The starting design is a 124-residue nanobody against a FecR protein domain-containing protein from Synechococcus elongatus. Every structure and binding change here is a computational prediction, not a measurement.

Target sequence: MWRAIAVASLVLTACAPTQQLQAEIQEVATSPVFASQPNQAEQPASEGTVVIQGGQIRTESPGKAQIQLSDGLQFRLGGNALLKIEPELQLDRGQIIAWLTPNQKRDRPLQIRTPTATAAIRGTTVFIEQTETQTLILSWEGQVEVQLPSGVTTQLTSGQLVRLRPGQTTLPTPERLSRPAAEQRFQRSLLLNGFATPMETLPEIRRQLLGLS

Starting design: QVQLVESGGGLVQAGGSLRLSCAASRRTDDFFSMAWFRQAPGKEREFVAKIFLSNGYTTYGDSVKGRFTISRDKGKNTVYLQMDSLKPEDTAVYYCAAKERTYVVVPKNDYDYWGQGTQVTVSS

The predicted pose of the binder on its target:
Amino acid sequence: MWRAIAVASLVLTACAPTQQLQAEIQEVATSPVFASQPNQAEQPASEGTVVIQGGQIRTESPGKAQIQLSDGLQFRLGGNALLKIEPELQLDRGQIIAWLTPNQKRDRPLQIRTPTATAAIRGTTVFIEQTETQTLILSWEGQVEVQLPSGVTTQLTSGQLVRLRPGQTTLPTPERLSRPAAEQRFQRSLLLNGFATPMETLPEIRRQLLGLS
Amino acid sequence: QVQLVESGGGLVQAGGSLRLSCAASRRTDDFFSMAWFRQAPGKEREFVAKIFLSNGYTTYGDSVKGRFTISRDKGKNTVYLQMDSLKPEDTAVYYCAAKERTYVVVPKNDYDYWGQGTQVTVSS
């Protein structure tokens, strides 16, 4: 029976739409932003484009965009970013802010992978910057789990960050932003500013980091 | 073939309110977004409000933010524009528009379907 199933896994697994992640580009706040479907050449992106799993979204400075994933994650992408649309999002370089709406907590965390580490969130707002020499992961609000390939983990709470180098096997003690540093970073952020489409977690970020109620 | 039909326009005193409706001939959830635009005589068409139909997020033009609210009723295939604290400057023909999702990546941002418009006149 299940041997035949192994064949049935032919099941039509070639067509497993319930596993197919999709990214809807909701706003191109600043050009240039590019997108490609799997195995296709990239083109300048437009609002309303749906990039299917296996596709990519790329930005060149000052380009930035806001995207809705079909599994509920929402994110903004910029800073010469390259993001691959996979079940674990792959940020190869650049900047991402990712969040879930306050009422969309999950049993399984959403994960964003970089060359250096993986960040997992359930109902938080995370910022990640990946450069050639550093991965910076900051919790804007809520708890973010950071895991190295070695399996070691640390937790970030609101206003905490870690800075990681390529190939690092240990996790440093998280740094905590002072209120002045948090305010400056908030005001100067490429991805917290300049969008018409709302980011529902901004009030919570202000409350947690800036002491505003 | 998609049809969008606006209704609810009319004459109102400054400070008053109106609610516009846009009925679609197709399920509104099938669109990427629906939006309201307006055009006064001699002026270019101006963005008023937009709703993304995948998650319900809304955006507003600067001149109407805080006064206007876009919303939807999925069961009636209808999008609304609630207009409060109306000013004479809000006098215009209001148009409903809808945009399809696309799986072909092209540099195009135009709306695909437009209604015929409904007049709103705000007197002082």

Numbering runs sequentially along each chain, not by an antibody scheme. The binder's CDR1 rests against target residues 24–26, 47 and 48. CDR2 reaches from target Glu24 and Gln26 to the loop at 196–200, while CDR3 follows the target's loop and strand from Gln43 to Ile52. Each trial alters the parent sequence, the best binder design so far.

## Trial 1: positions 55 and 57

Problem: What follows from changing Asn55 to Ser and Tyr57 to Phe in CDR2?

Solution: The modelled interaction gets much weaker. In the parent sequence, Asn55 hydrogen-bonds to target Gln26 and Gln68, and Tyr57 to target Gln74 and Glu200. Serine is shorter and phenylalanine lacks a hydroxyl, but the variant cannot be placed reliably, and neither replacement can be blamed alone.

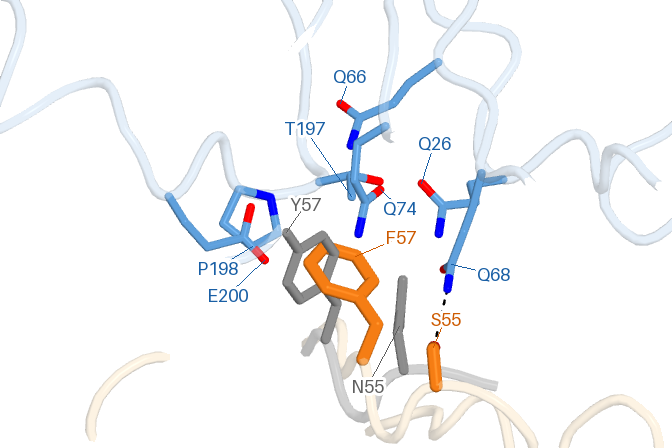
Asn55 to Ser and Tyr57 to Phe, with old side chains gray, new ones orange, and target residues including Gln26, Gln68 and Glu200 blue. Dashes in these pictures mark polar contacts in a single prediction; only those that persist from model to model count as bonds in the text.

## Trial 2: positions 101 and 103

Problem: How does CDR3 respond to Arg101 to Lys with Tyr103 to Gln?

Solution: The pair is predicted to be very damaging. Arg101 forms a salt bridge with target Glu24, and Tyr103 lies against target Val50 and Ile52. Lysine keeps the charge with a different shape, and glutamine may cover that hydrophobic patch poorly, though the new contacts are uncertain.

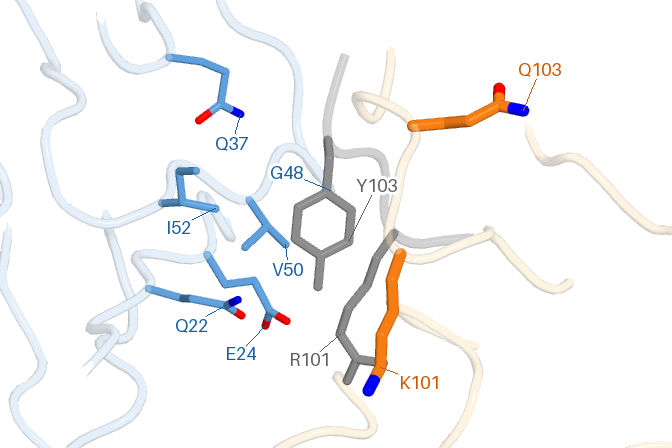
Arg101 to Lys and Tyr103 to Gln, overlaid on the parent's pose near target Glu24, Val50 and Ile52.

## Trial 3: positions 52 and 103

Problem: What about Phe52 to Ser in CDR2, with Tyr103 to Ile?

Solution: This variant is less likely to bind, by the model. Phe52 rests on target Gln26 and Thr197, whereas serine only hydrogen-bonds to that glutamine. Ile103 keeps the backbone bond to target Gln37 but leaves target Val50 and Ile52. Reduced packing at both sites may explain the decline.

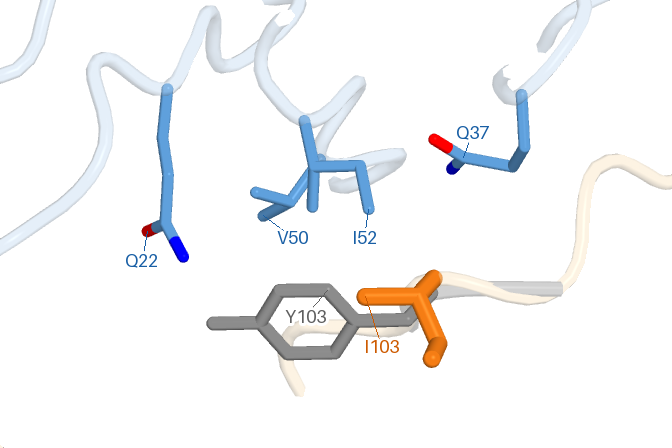
Tyr103 to Ile beside target Gln37, Val50 and Ile52.

## Trial 4: positions 57 and 103

Problem: What if Tyr57 to His accompanies Tyr103 to Ile?

Solution: The replacements are predicted to destabilize the complex greatly. Tyr57 spreads across target Gln74, Thr197, Pro198 and Glu200. Shrinking both tyrosines may loosen two separate patches at once, although no dependable structure confirms this.

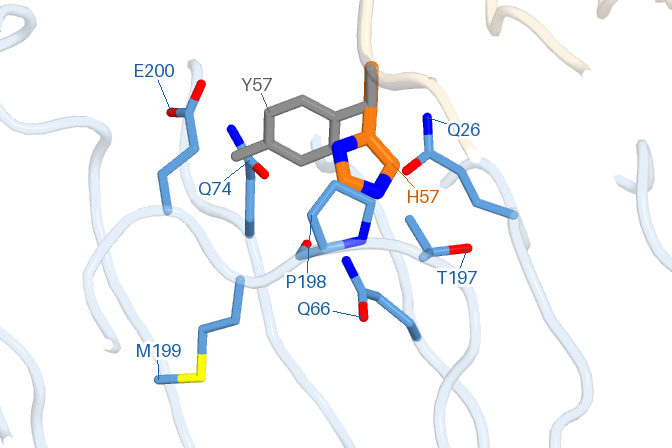
Tyr57 to His, overlaid on the parent's pose near target Gln74, Thr197 and Glu200.

## Trial 5: positions 32 and 55

Problem: How do Phe32 to Tyr in CDR1 and Asn55 to Asp fare?

Solution: Binding becomes far less likely, by the model, and the arrangement is unresolved. Phe32 nestles among target Glu24, Ile25, Gln26, Glu47 and Gly48, where a hydroxyl may not fit. Aspartate removes the side-chain hydrogen-bond donor at 55 and may be repelled by the target's glutamates.

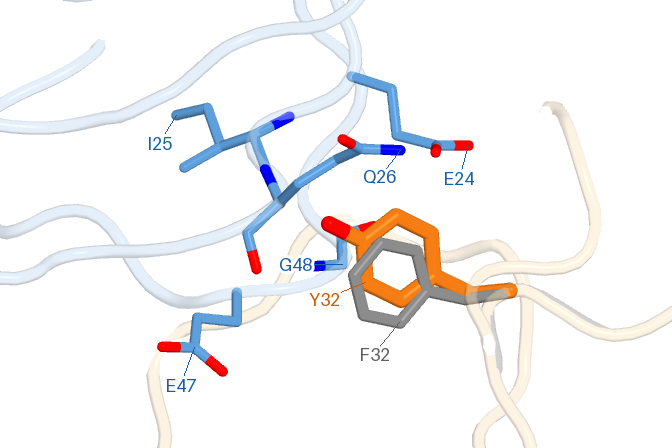
Phe32 to Tyr, overlaid on the parent's pose near target Glu24, Gln26 and Glu47.

## Trial 6: positions 57 and 106

Problem: What comes of Tyr57 to Phe with Val106 to Gly in CDR3?

Solution: The modelled interaction gets stronger, and both replacements enter the parent sequence. Phe57 gives up tyrosine's hydrogen bonds but retains its packing. Gly106 keeps a backbone bond to target Ser46 and adds bonds to the backbones of target Pro44 and Ser46, perhaps through glycine's flexibility. Since trial 1 also contains Phe57, the partner replacement appears to matter.

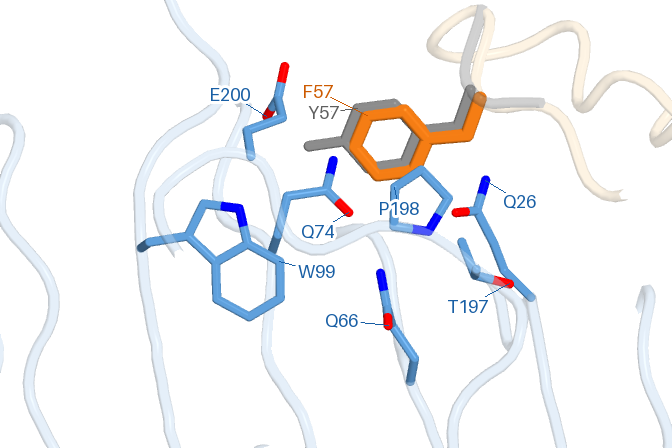
Tyr57 to Phe beside target Gln74, Thr197, Pro198 and Glu200.

## Trial 7: positions 52 and 54

Problem: How does CDR2 take Phe52 to Leu and Ser54 to Pro?

Solution: The prediction is severe damage, with no trustworthy placement. Ser54 hydrogen-bonds to target Glu24 and Gln26; proline lacks its hydroxyl and could distort the loop. Leucine may also cover target Gln26 and Thr197 less fully than the ring does.

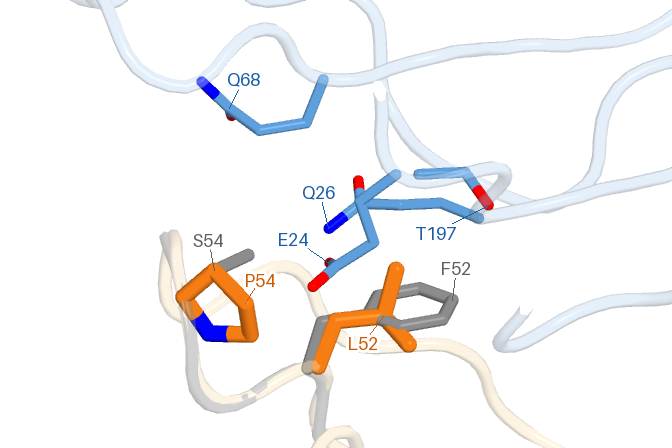
Phe52 to Leu and Ser54 to Pro, overlaid on the parent's pose near target Glu24, Gln26 and Thr197.

## Trial 8: positions 50 and 109

Problem: What is the effect of Lys50 to Tyr in CDR2 and Asn109 to Arg in CDR3?

Solution: Together they are predicted to destabilize the complex sharply. Tyrosine cannot reproduce the salt bridge from Lys50 to target Glu47, and arginine may crowd target Ser46, which Asn109 touches. Both ideas are tentative because the new geometry is unclear.

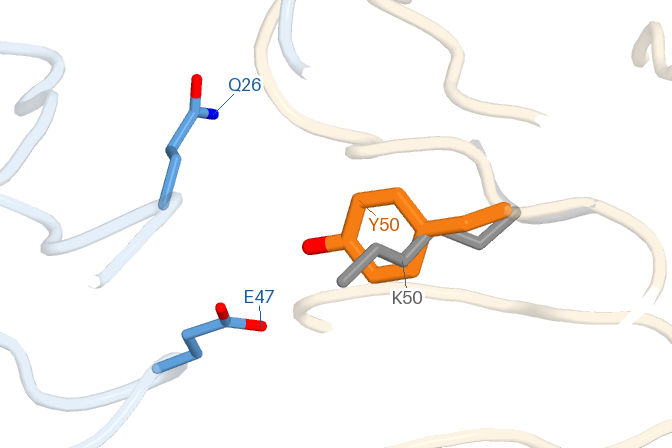
Lys50 to Tyr, overlaid on the parent's pose near target Gln26 and Glu47.

## Trial 9: positions 32 and 58

Problem: Where do Phe32 to Asn and, in CDR2, Thr58 to Ser lead?

Solution: The modelled interaction weakens. Asn32 hydrogen-bonds to target Glu24 and still meets target Gly48, but loses the ring's packing against target Gln26 and Glu47. Binder Lys99 also loses its bond to that Glu47 backbone. Either residue at 58 merely grazes target Pro198, so the missing ring seems the likelier cause.

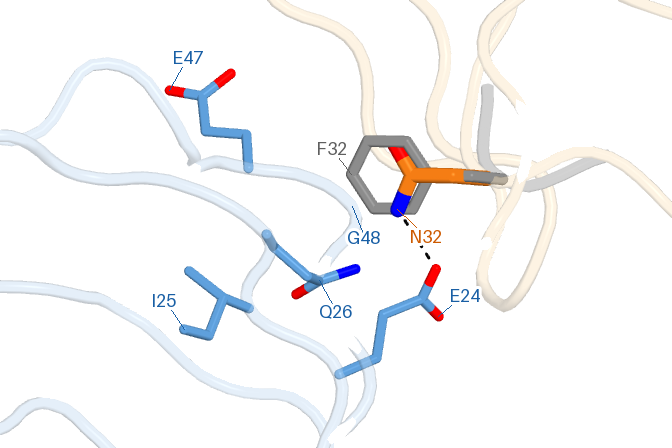
Phe32 to Asn among target Glu24, Gln26, Glu47 and Gly48.

## Trial 10: positions 54 and 103

Problem: What happens with Ser54 to Thr and Tyr103 to Ile?

Solution: The design is much less likely to bind, by the model, and its position is uncertain. Threonine's extra methyl may disturb the bonds to target Glu24 and Gln26. Isoleucine may also forfeit tyrosine's contacts, which now include a hydrogen bond to target Gln22.

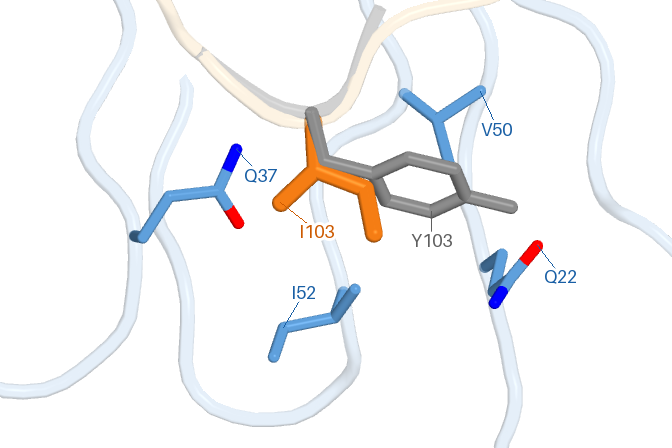
Tyr103 to Ile near target Gln22, Val50 and Ile52.

## Trial 11: positions 101 and 102

Problem: What do Arg101 to Gly and Thr102 to Ala do in CDR3?

Solution: They are predicted to be highly damaging. Glycine removes the salt bridge to target Glu24. Thr102 pairs its backbone with those of target Gly48 and Val50; alanine could too, but favors strand geometry less. No reliable structure shows whether that pairing survives.

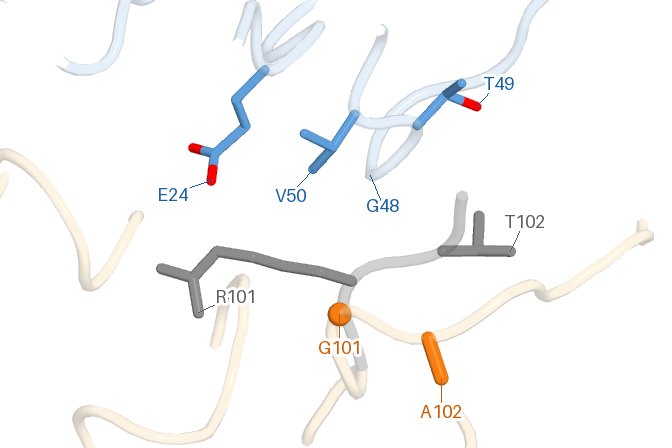
Arg101 to Gly and Thr102 to Ala, overlaid on the parent's pose near target Glu24, Gly48 and Val50.

## Trial 12: positions 52 and 103

Problem: How does Phe52 to Arg combine with Tyr103 to Ile?

Solution: The pair is predicted to be tolerated, with about no change, so the parent sequence stays. Arg52 still leans on target Gln26 and adds hydrogen bonds to its backbone and to target Thr197. Ile103 keeps only its backbone bond to target Gln37, while binder Ser54 and Asn55 lose hydrogen bonds. Arginine's gains may offset these losses.

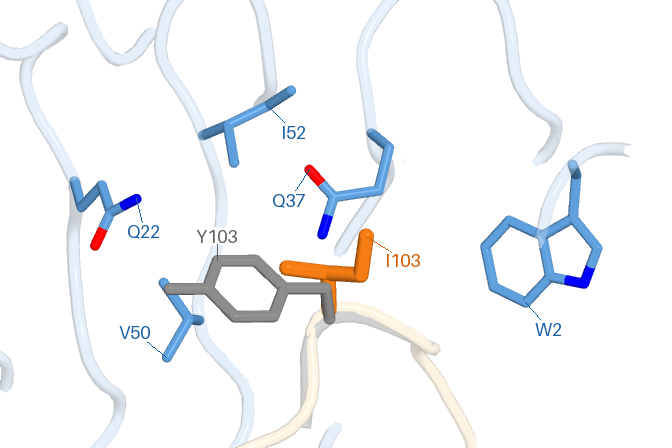
Tyr103 to Ile with target Gln22, Gln37, Val50 and Ile52.

## Trial 13: positions 57 and 59

Problem: What results from Phe57 to Leu and Thr59 to Ile in CDR2?

Solution: The pair is predicted to stabilize the complex and joins the parent sequence. Leu57 stays against target Thr197 and Glu200 but leaves target Gln74 and Pro198. Ile59, like threonine, touches target Ala196 and Thr197. A better nonpolar fit is possible, but the contacts alone do not explain the gain.

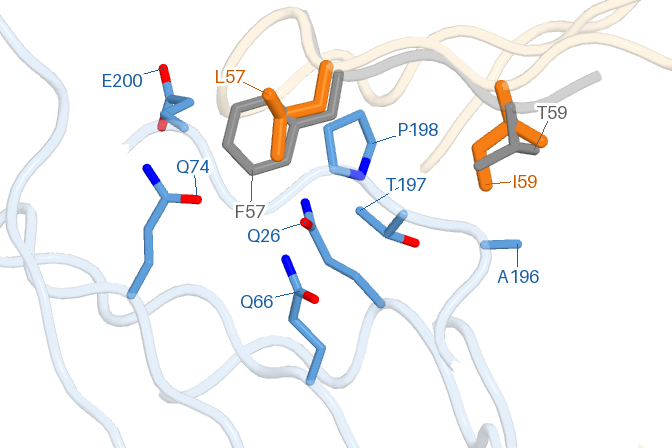
Phe57 to Leu and Thr59 to Ile beside target Ala196, Thr197 and Glu200.

## Trial 14: positions 55 and 106

Problem: What about Asn55 to Arg with Gly106 to Asn?

Solution: The modelled interaction holds roughly steady, and neither replacement is kept. Arg55 loses the bond to target Gln26, retains one to target Gln68, and adds one to target Thr101 plus a salt bridge to target Glu200. Asn106 still bonds to target Ser46 through its backbone. Binder Ser54 trades its two bonds for one to target Gln68, possibly cancelling the gains.

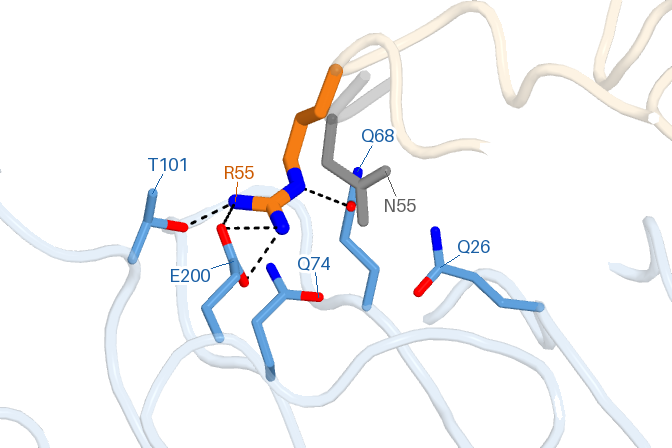
Asn55 to Arg among target Gln26, Gln68, Thr101 and Glu200.

## Trial 15: positions 54 and 101

Problem: What follows from Ser54 to Gly and Arg101 to Gly?

Solution: The modelled interaction gets far weaker, leaving no credible arrangement. Both original side chains engage target Glu24, with Ser54 also reaching target Gln26 and Arg101 target Val50. Glycines plausibly remove these anchors and loosen both loops.

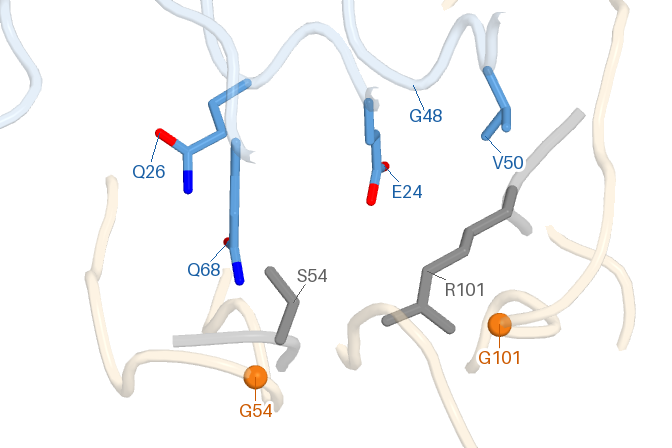
Ser54 to Gly and Arg101 to Gly near target Glu24, Gln26 and Val50.

## What the target wants

The best design comes from trial 13 and is far more likely to bind than the start, by the model. It carries Tyr57 to Leu (by way of Phe), Thr59 to Ile and Val106 to Gly.

Final design: QVQLVESGGGLVQAGGSLRLSCAASRRTDDFFSMAWFRQAPGKEREFVAKIFLSNGLTIYGDSVKGRFTISRDKGKNTVYLQMDSLKPEDTAVYYCAAKERTYVVGPKNDYDYWGQGTQVTVSS

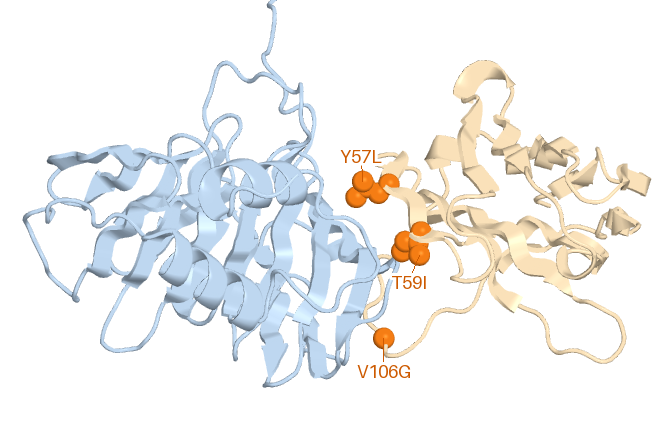
The final complex, with the target pale blue, the binder pale orange, and side chains that differ from the start as orange spheres.

The predictions favor nonpolar binder residues at 57 and 59 against the target's 196–200 loop, and a residue such as glycine at 106 whose backbone reaches target Ser46. They favor keeping binder Phe32 and Tyr103 for aromatic packing, Lys50 and Arg101 as positive partners for target Glu47 and Glu24, Ser54 and Asn55 as small hydrogen-bonding residues, and Thr102 for backbone pairing. Binder position 52 appears to suit a large side chain, and arginine there or at 55 is tolerated in the combinations tried.

Because every replacement comes in a pair, these preferences are inferences. With that caution, the predictions argue against removing the salt bridges, shrinking the rings at 32, 52 and 103 without compensation, altering Ser54, or placing serine or a negative charge at 55.